A nanobody against Myroides alpha-ribazole phosphatase

The nanobody covers a surface of Myroides alpha-ribazole phosphatase made of short helices and loops, where aromatic side chains lie among polar and charged ones. Structures and outcomes here are all computed, so each change in binding is a prediction and not a measurement.

Target sequence: MRHTAVDVPTGVCYGQTDVPLLNGYTDEIKITKQRIPNDIDAIFSSPLRRCTFIAEEFNQFYSTDDRLLEMDFGAWEMQPWDEISKQSFDNWMSDIVNTSPPYGENLMTVQQRVTSFLDELRQQKYNKVLLITHGGPMRCMWNYLLNTPLENTFKIPVGYGEVLHFNLGETKKDDYIVEKM

Starting nanobody: DVQLVESGGGLVQPGGSLRLSCAASGRTSSIYVMGWFRQAPGKEREFVVAINRGGYTKDAVSLEGRFTISRDNAKNTVYLQINSLRPEDTAVYYCASAELDLGFLYDSRRLYDYWGQGTLVTVSS

Co-folded model of the target and the binder:
């Protein structure tokens, strides 16, 4: 599940900066909860408050995991996208997989930590797990499940409050997507 | 190779409503995001709203939900519904399209590869 909309000025980069949710997020979560089974064994959340505040609406224990954090945009965080150096931005856009913002993460690093999390989760004896995270990690979960090239990551649409229902089998070969909501 | 044509601009009274259209042609299969921007006299072009192929929308928080985007895939057309019009909404409204769904960049002009010529909306005071 991706967190709901955030209270950040239009056109501002925020990545791992701990930005707040928009007012009324509890009403948005009520709609999203209708898509989520009532019999969740475990909840894992990104440690950022825009995710943990949503986890708290489920009225059960949850754990945080840093591998569920959004991409770190480093020195670009809290700057308007249009005020970042055009040359630095265009260089990054030409190879998002291997190029990072200054002091930030590239897409390869995000994929590796999401993969590590899901590989570990597969070994657990849970029946149903809720993951509360961000758009970047959810796209990396698509890549994990379907073995898509990282260059195609940003062809995968992910909305605020979106739920991706998938099954982790005994091995990756047995994984499948159930529904994108 | 994408062409965008806006229509539906005009003169409206404060508190009124207006619906803008943007028809896309050419390589429309390459379009992943459609957006609306506006430029008031003496100001920079600013983000209004965008929609992706999945139907996810993002709007500018400062516009207080008065601007709604929708899409007709059969016509390769997006619409901008503007409600509760105010004099400060007077601007040229631009349609834009992007070949990448970079969800964190919807509100940046740098995401968008193709732009329309714009349509003028005037809200009389």
């Amino acid at each position: 599940m991706r967190h709901t909309a955030v209270d950040v000025p239009t056109g501002v980069c925020y990545g791992q900066t701990d930005v707040p949710l928009l007012n009324g997020y509890t009403d948005e979560i009520k709609i999203t909860k209708q898509r989520i089974p009532n019999d969740i064994d475990a909840i894992f959340s990104s440690p950022l408050r825009r995710c943990t505040f949503i986890a708290e609406e489920f009225n059960q224990f949850y754990s945080t995991d840093d591998r569920l954090l959004e991409m770190d945009f480093g020195a670009w965080e809290m700057q308007p996208w249009d005020e970042i150096s055009k040359q630095s931005f265009d260089n990054w856009m030409s190879d998002i997989v291997n190029t990072s913002p200054p002091y930030g993460e590239n897409l390869m690093t995000v994929q590796q930590r999401v993969t590590s999390f899901l590989d570990e989760l597969r070994q657990q004896k849970y029946n149903k797990v809720l993951l509360i995270t961000h758009g970047g990690p959810m796209r990396c979960m698509w890549n994990y499940l379907l073995n898509t090239p990282l260059e195609n990551t940003f062809k995968i649409p992910v909305g605020y409050g979106e739920v991706l229902h998938f099954n982790l089998g005994e091995t990756k070969k047995d994984d499948y997507i159930v529904e994108k909501m | 190779d994408v062409q965008l044509v806006e229509s539906g601009g005009g003169l409206v009274q404060p508190g009124g409503s207006l619906r803008l259209s943007c028809a896309a042609s050419g390589r429309t299969s390459s379009i992943y995001v459609m957006g609306w921007f506006r430029q008031a006299p003496g100001k920079e072009r600013e983000f209004v709203v965008a929609i992706n192929r999945g139907g996810y929308t993002k709007d500018a928080v400062s516009l207080e939900g008065r601007f709604t985007i929708s899409r007709d895939n059969a016509k390769n057309t997006v619409y901008l519904q503007i409600n509760s019009l105010r004099p400060e909404d007077t601007a040229v409204y631009y349609c834009a399209s992007a070949e990448l769904d970079l969800g964190f960049l919807y509100d940046s002009r740098r995401l968008y590869d193709y732009w329309g010529q714009g349509t003028l909306v005037t809200v009389s005071s």

Residues are numbered sequentially along each chain, without an antibody numbering scheme. At the start, CDR3 lies across the target's Trp81, Phe89, Trp92 and Phe154 and makes polar contacts with its Asp82. CDR2 reaches the target's Gly159 and Tyr160, and the framework touches its Thr10. Each design is built on and compared with the current lead, initially this starting nanobody.

Design 1. Y56W leaves predicted binding about the same. In CDR2, tryptophan rests against the target's Gly159 and Tyr160 just as tyrosine does, so the larger ring finds no new partner. Tyr56 stays.

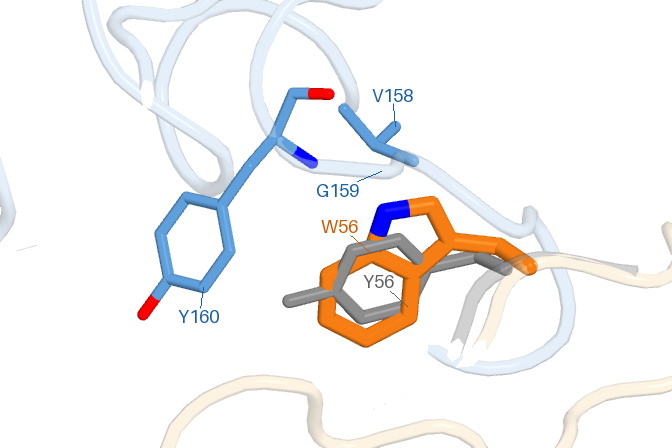
Y56W beside the target's Val158, Gly159 and Tyr160, with the old side chain gray, the new one orange and target residues blue. Throughout, dashed lines are the polar contacts of just the one model drawn; the text follows the consensus of the predictions, so the two can differ.

Design 2. R110I is computed to be neutral. In CDR3, Arg110 hydrogen-bonds to the backbone of the target's Trp81, Asp82 and Ile84. Isoleucine instead packs against the target's Trp81, Ile84 and Phe89, while its backbone bonds to Asp82 and Lys86. The pose shifts, and nonpolar packing may offset the lost bonds. Arg110 is retained.

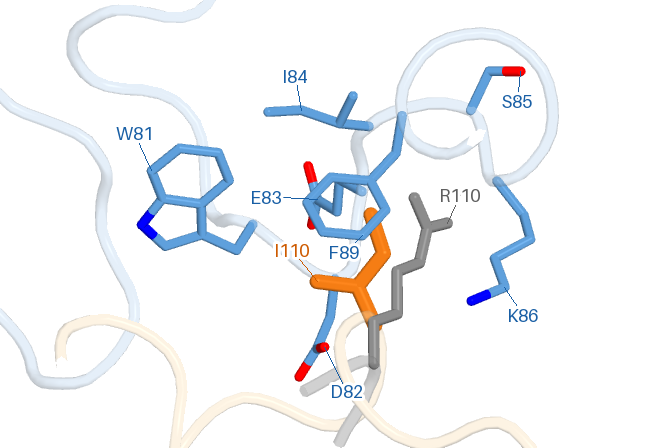
R110I with the target's Trp81 through Lys86 and Phe89.

Design 3. L102M is predicted to boost binding. This CDR3 residue keeps the target's Met93 and Phe154 as neighbors and exchanges Ile96 for Trp92. Unbranched, flexible methionine probably fits among these nonpolar side chains more easily than leucine. The design becomes the current lead.

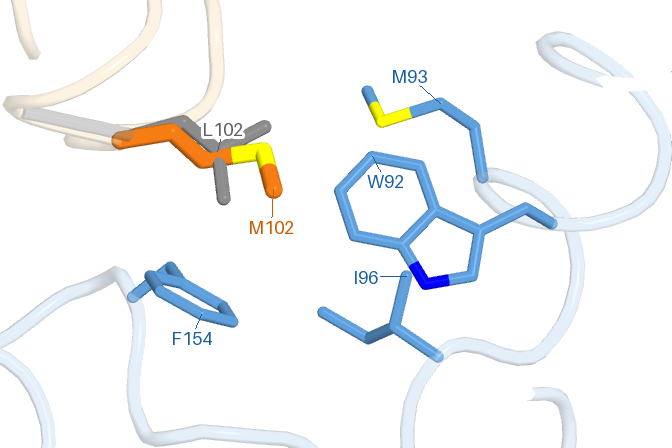
L102M among the target's Trp92, Met93, Ile96 and Phe154.

Design 4. Y56R/G103V/S108Y gives a large predicted loss. No reliable pose emerges, so the new contacts are unknown. In the current lead, Tyr56 lies on the target's Gly159 and Tyr160, Gly103 grazes its Arg139, and Ser108 touches its Trp81 and hydrogen-bonds to its Asp82. Added bulk in CDR3 could crowd the interface, but no single substitution can be blamed. None is kept.

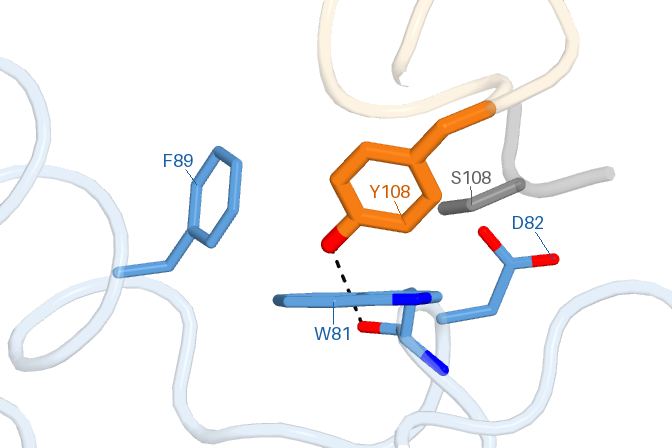
S108Y near the target's Trp81, Asp82 and Phe89.

Design 5. F104W is computed to be favorable. Tryptophan keeps this CDR3 position's packing against the target's Phe73, Trp81, Trp92 and Phe154, along with its backbone bond to Trp81. It also reaches the target's Met71 and hydrogen-bonds to Glu70, while the binder's Leu105 gains contact with the target's Trp92 and Met93. The larger ring appears to fill the aromatic pocket more completely, and it joins the current lead.

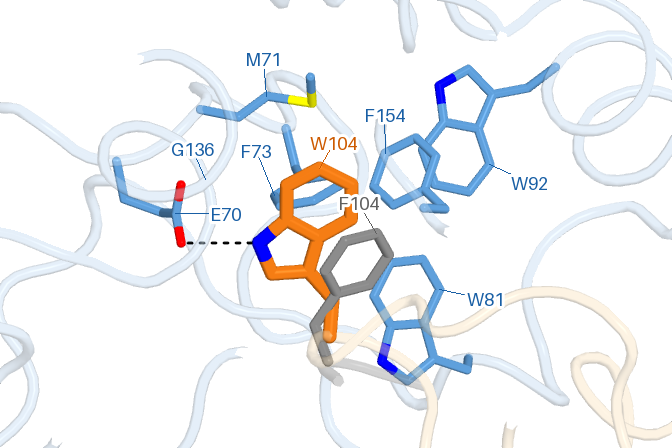
F104W among the target's Glu70, Met71, Phe73, Trp81, Trp92, Gly136 and Phe154.

Design 6. D107G makes little predicted difference. Asp107 in CDR3 lies against the target's Thr10 and Gly11 and hydrogen-bonds to the Gly11 backbone, whereas glycine only brushes them. That bond seems to be worth little, perhaps because water satisfies the same groups. The current lead is unchanged.

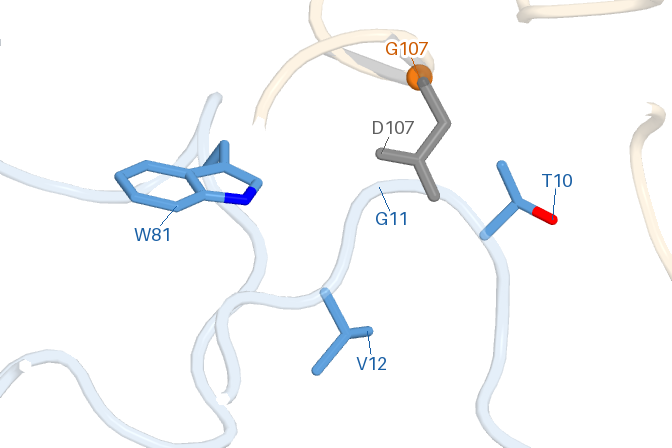
D107G beside the target's Thr10, Gly11, Val12 and Trp81.

Design 7. D101E is predicted to diminish binding. Both acids, in CDR3, form a salt bridge with the target's Arg139 and a backbone bond with its Phe154. Glutamate adds contact with the target's Lys155 but loses a backbone bond to Arg139, and the binder's Leu105 leaves the target's Trp92. The extra methylene may displace the loop slightly. Asp101 stays.

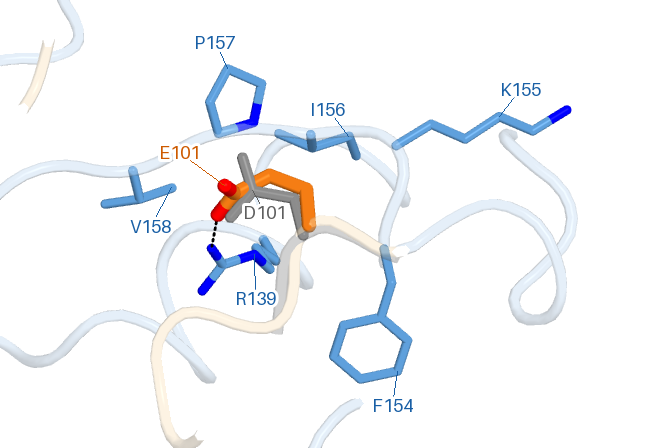
D101E with the target's Arg139 and Phe154 through Val158.

Design 8. D107A yields neither a predicted gain nor a loss. Alanine still touches the target's Thr10 but gives up the bond to Gly11. As with glycine, the carboxylate appears dispensable. The substitution is not adopted.

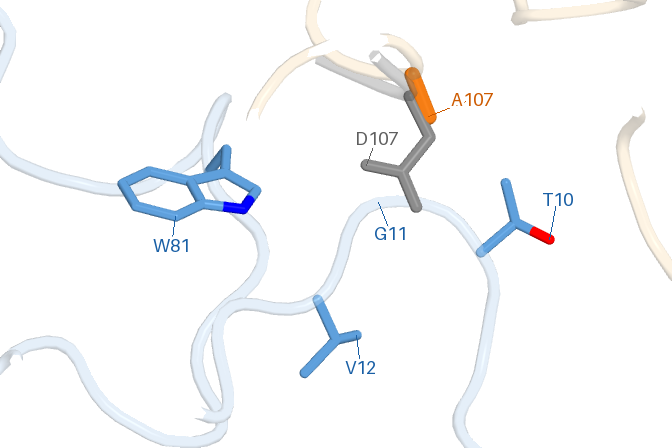
D107A beside the target's Thr10, Gly11, Val12 and Trp81.

Design 9. L100I/G103D/D107G is a better predicted binder. Asp103 forms salt bridges with the target's Arg2 and Arg139, where glycine offered no side chain, and the binder's Asp101 releases Arg139. Ile100, also in CDR3, loses leucine's packing on the target's Phe154 and merely grazes Met93, while Gly107 makes only faint contacts. In CDR2, Lys58 and Asp59 reach the target's Thr10, though Lys58 also nears the like-charged Arg2. The salt bridges are a plausible source of the gain, but G103D is never tested alone. All three substitutions enter the current lead.

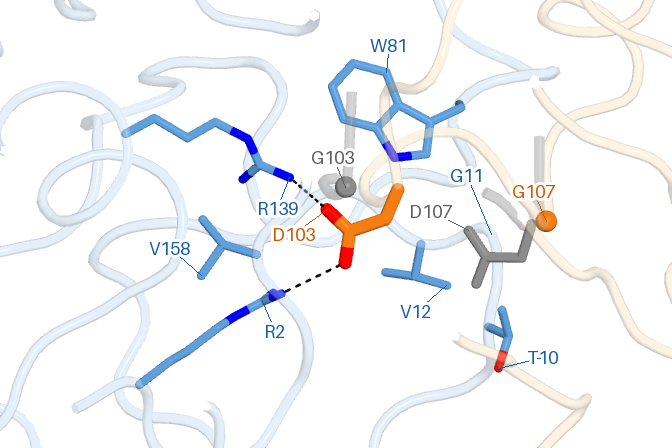
D107G and G103D with the target's Arg2, Thr10, Gly11, Val12, Trp81, Arg139 and Val158.

Design 10. N52L is computed to be strongly unfavorable. Asn52 in CDR2 scarcely touches the target's Pro157, and leucine has no stable target contact. The binder's Lys58 leaves the target's Thr10, and Trp104 trades the target's Gly136 for a bond to Glu70. These changes hardly explain so large a loss, though asparagine may help shape the loop. Asn52 remains.

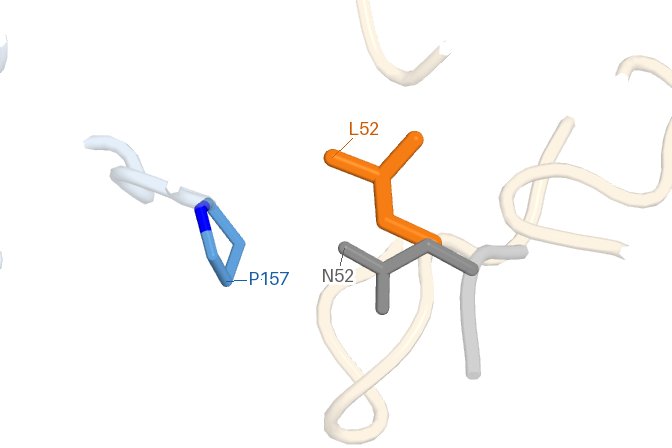
N52L near the target's Pro157.

Design 11. Y56G/D101H/R110K is a much poorer predicted binder. Gly56 loses the target's Gly159, and His101 touches its Lys155 in place of faint contacts with Phe154 and Pro157. Lys110 holds only the target's Asp82, whereas arginine's branched, planar tip bonds to three backbone positions. Positive charge alone does not reproduce that network, though the loss cannot be divided among the substitutions. All are dropped.

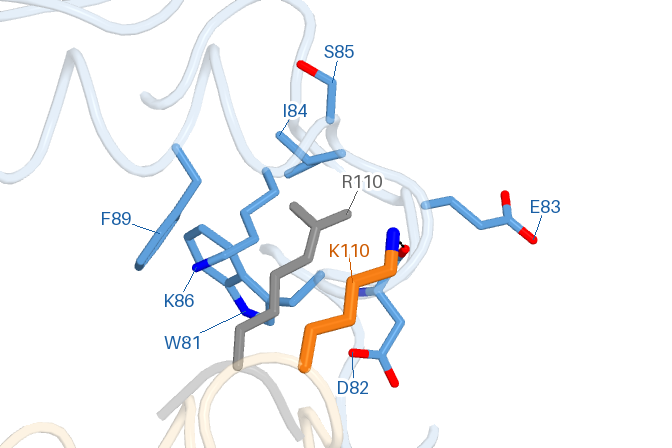
R110K with the target's Trp81 through Lys86 and Phe89.

Design 12. L105Y is predicted to diminish binding sharply. Leu105 in CDR3 fits against the target's Trp81, Phe89 and Met93. Tyrosine keeps the first two but loses Met93, and the neighboring Trp104 loses the target's Met71. A long, rigid ring with a polar tip probably suits this nonpolar space poorly. Leucine is kept.

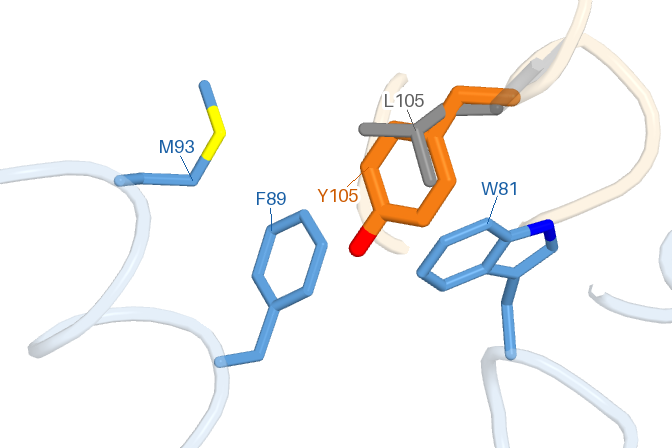
L105Y among the target's Trp81, Phe89 and Met93.

Design 13. N52Q/R109P/R110L brings a large predicted loss. The complex cannot be modelled with confidence. Besides altering Asn52, the design removes Arg109, which forms a salt bridge with the target's Asp82, and the adjacent Arg110. Proline also restricts the backbone and lacks an amide hydrogen. Any of these could contribute, and the current lead stands.

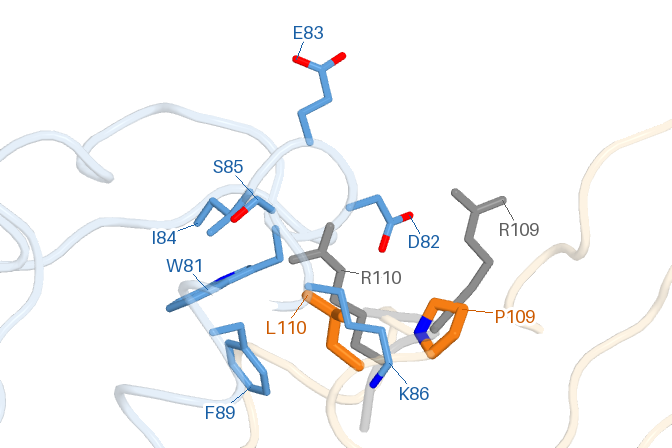
R110L and R109P with the target's Trp81 through Lys86 and Phe89.

Design 14. Y56S/I100L/W104F is computed to be unfavorable. Ser56 loses the target's Gly159, and Leu100 only skims Met93 and Phe154. Phe104 contacts the target's Trp81 and Trp92 but no longer reaches Met71 or Gly136. This agrees with the earlier preference for tryptophan, although the other substitutions may share the cost. None is carried forward.

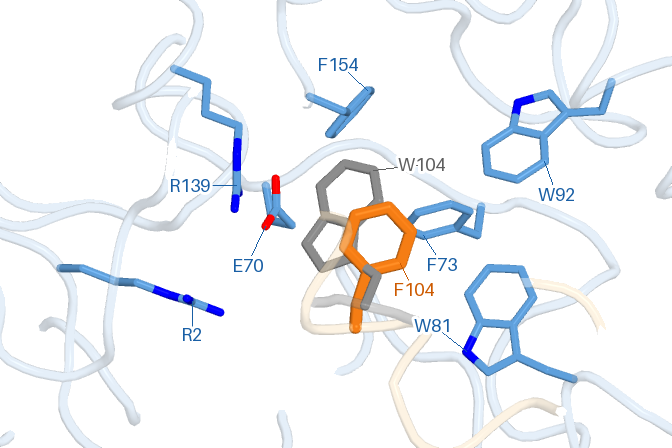
W104F with the target's Arg2, Glu70, Phe73, Trp81, Trp92, Arg139 and Phe154.

Design 15. I100T is a poorer predicted binder. Ile100 makes only glancing contact with the target's Met93, and threonine has no lasting contact. So small a difference explains little, but a nonpolar side chain here may support the CDR3 conformation. Ile100 stays.

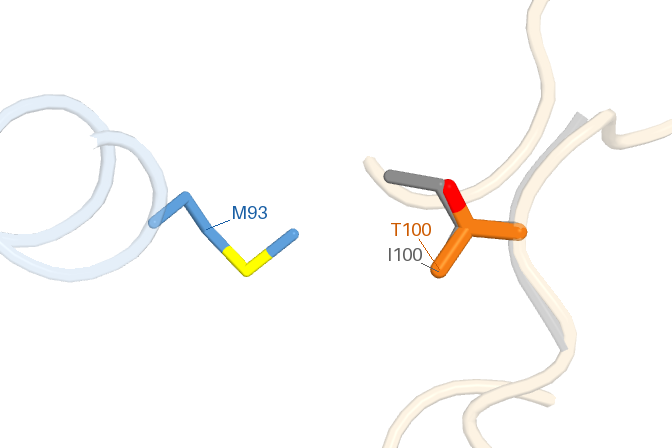
I100T near the target's Met93.

Design 16. Y32Q/Y56R/W104F results in a predicted loss. Neither residue at position 32 in CDR1 steadily touches the target. Arg56 keeps the target's Gly159 and adds a bond to the Tyr160 backbone, but Phe104 loses the target's Met71, Phe73 and Gly136. The smaller ring is again a likely contributor, though it is not isolated here. The current lead is retained.

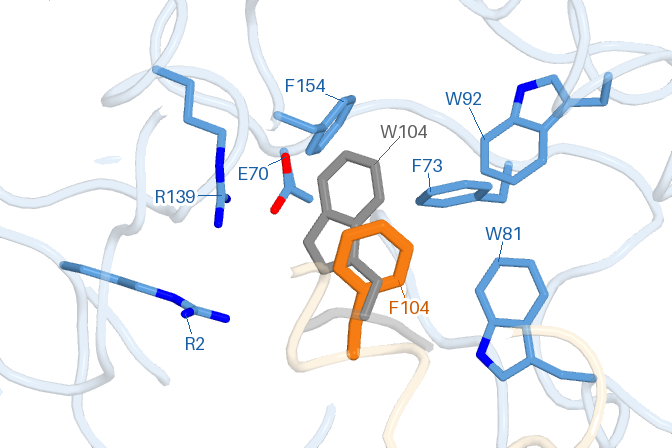
W104F with the target's Arg2, Glu70, Phe73, Trp81, Trp92, Arg139 and Phe154.

The best overall is design 9, which carries L100I/L102M/G103D/F104W/D107G. It is a far better predicted binder than the starting nanobody, and its interface is modelled with confidence.

Final nanobody: DVQLVESGGGLVQPGGSLRLSCAASGRTSSIYVMGWFRQAPGKEREFVVAINRGGYTKDAVSLEGRFTISRDNAKNTVYLQINSLRPEDTAVYYCASAEIDMDWLYGSRRLYDYWGQGTLVTVSS

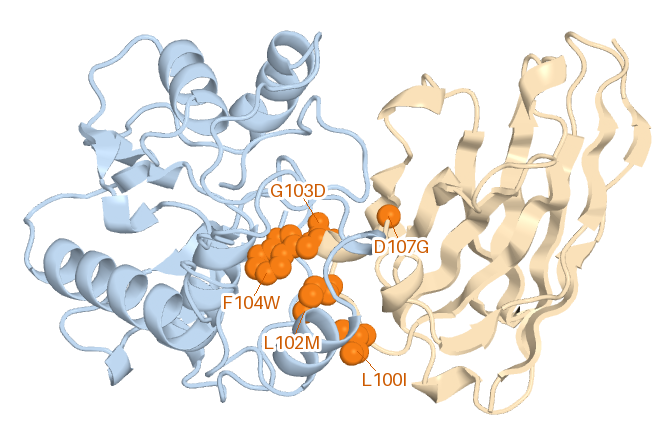
The whole final complex, with the target pale blue, the binder pale orange and side chains that differ from the start as orange spheres.

The predictions favor a binder whose CDR3 fills the target's nonpolar patch with closely fitting side chains. Tryptophan at binder position 104 reaches the target's Met71, Phe73, Gly136 and Phe154. Methionine at 102 lies against the target's Met93 and Phe154, and leucine at 105 fits between its Trp81, Phe89 and Met93. The first two are each supported by a predicted gain from a single substitution.

Around this core, the favored design matches the target's charges. Its Asp103 pairs with the target's Arg2 and Arg139, and its Ser108, Arg109 and Arg110 gather around the target's Asp82, although their individual contributions are unresolved. Binder position 110 also tolerates isoleucine, 56 accepts tyrosine or tryptophan, and 107 needs no side chain.

The predictions argue against tyrosine at binder position 105, leucine at 52, threonine at 100 and, at least before Asp103 is present, glutamate at 101. Asn52 and Ile100 deserve particular caution, because replacing either is predicted to cost binding even though they hardly touch the target.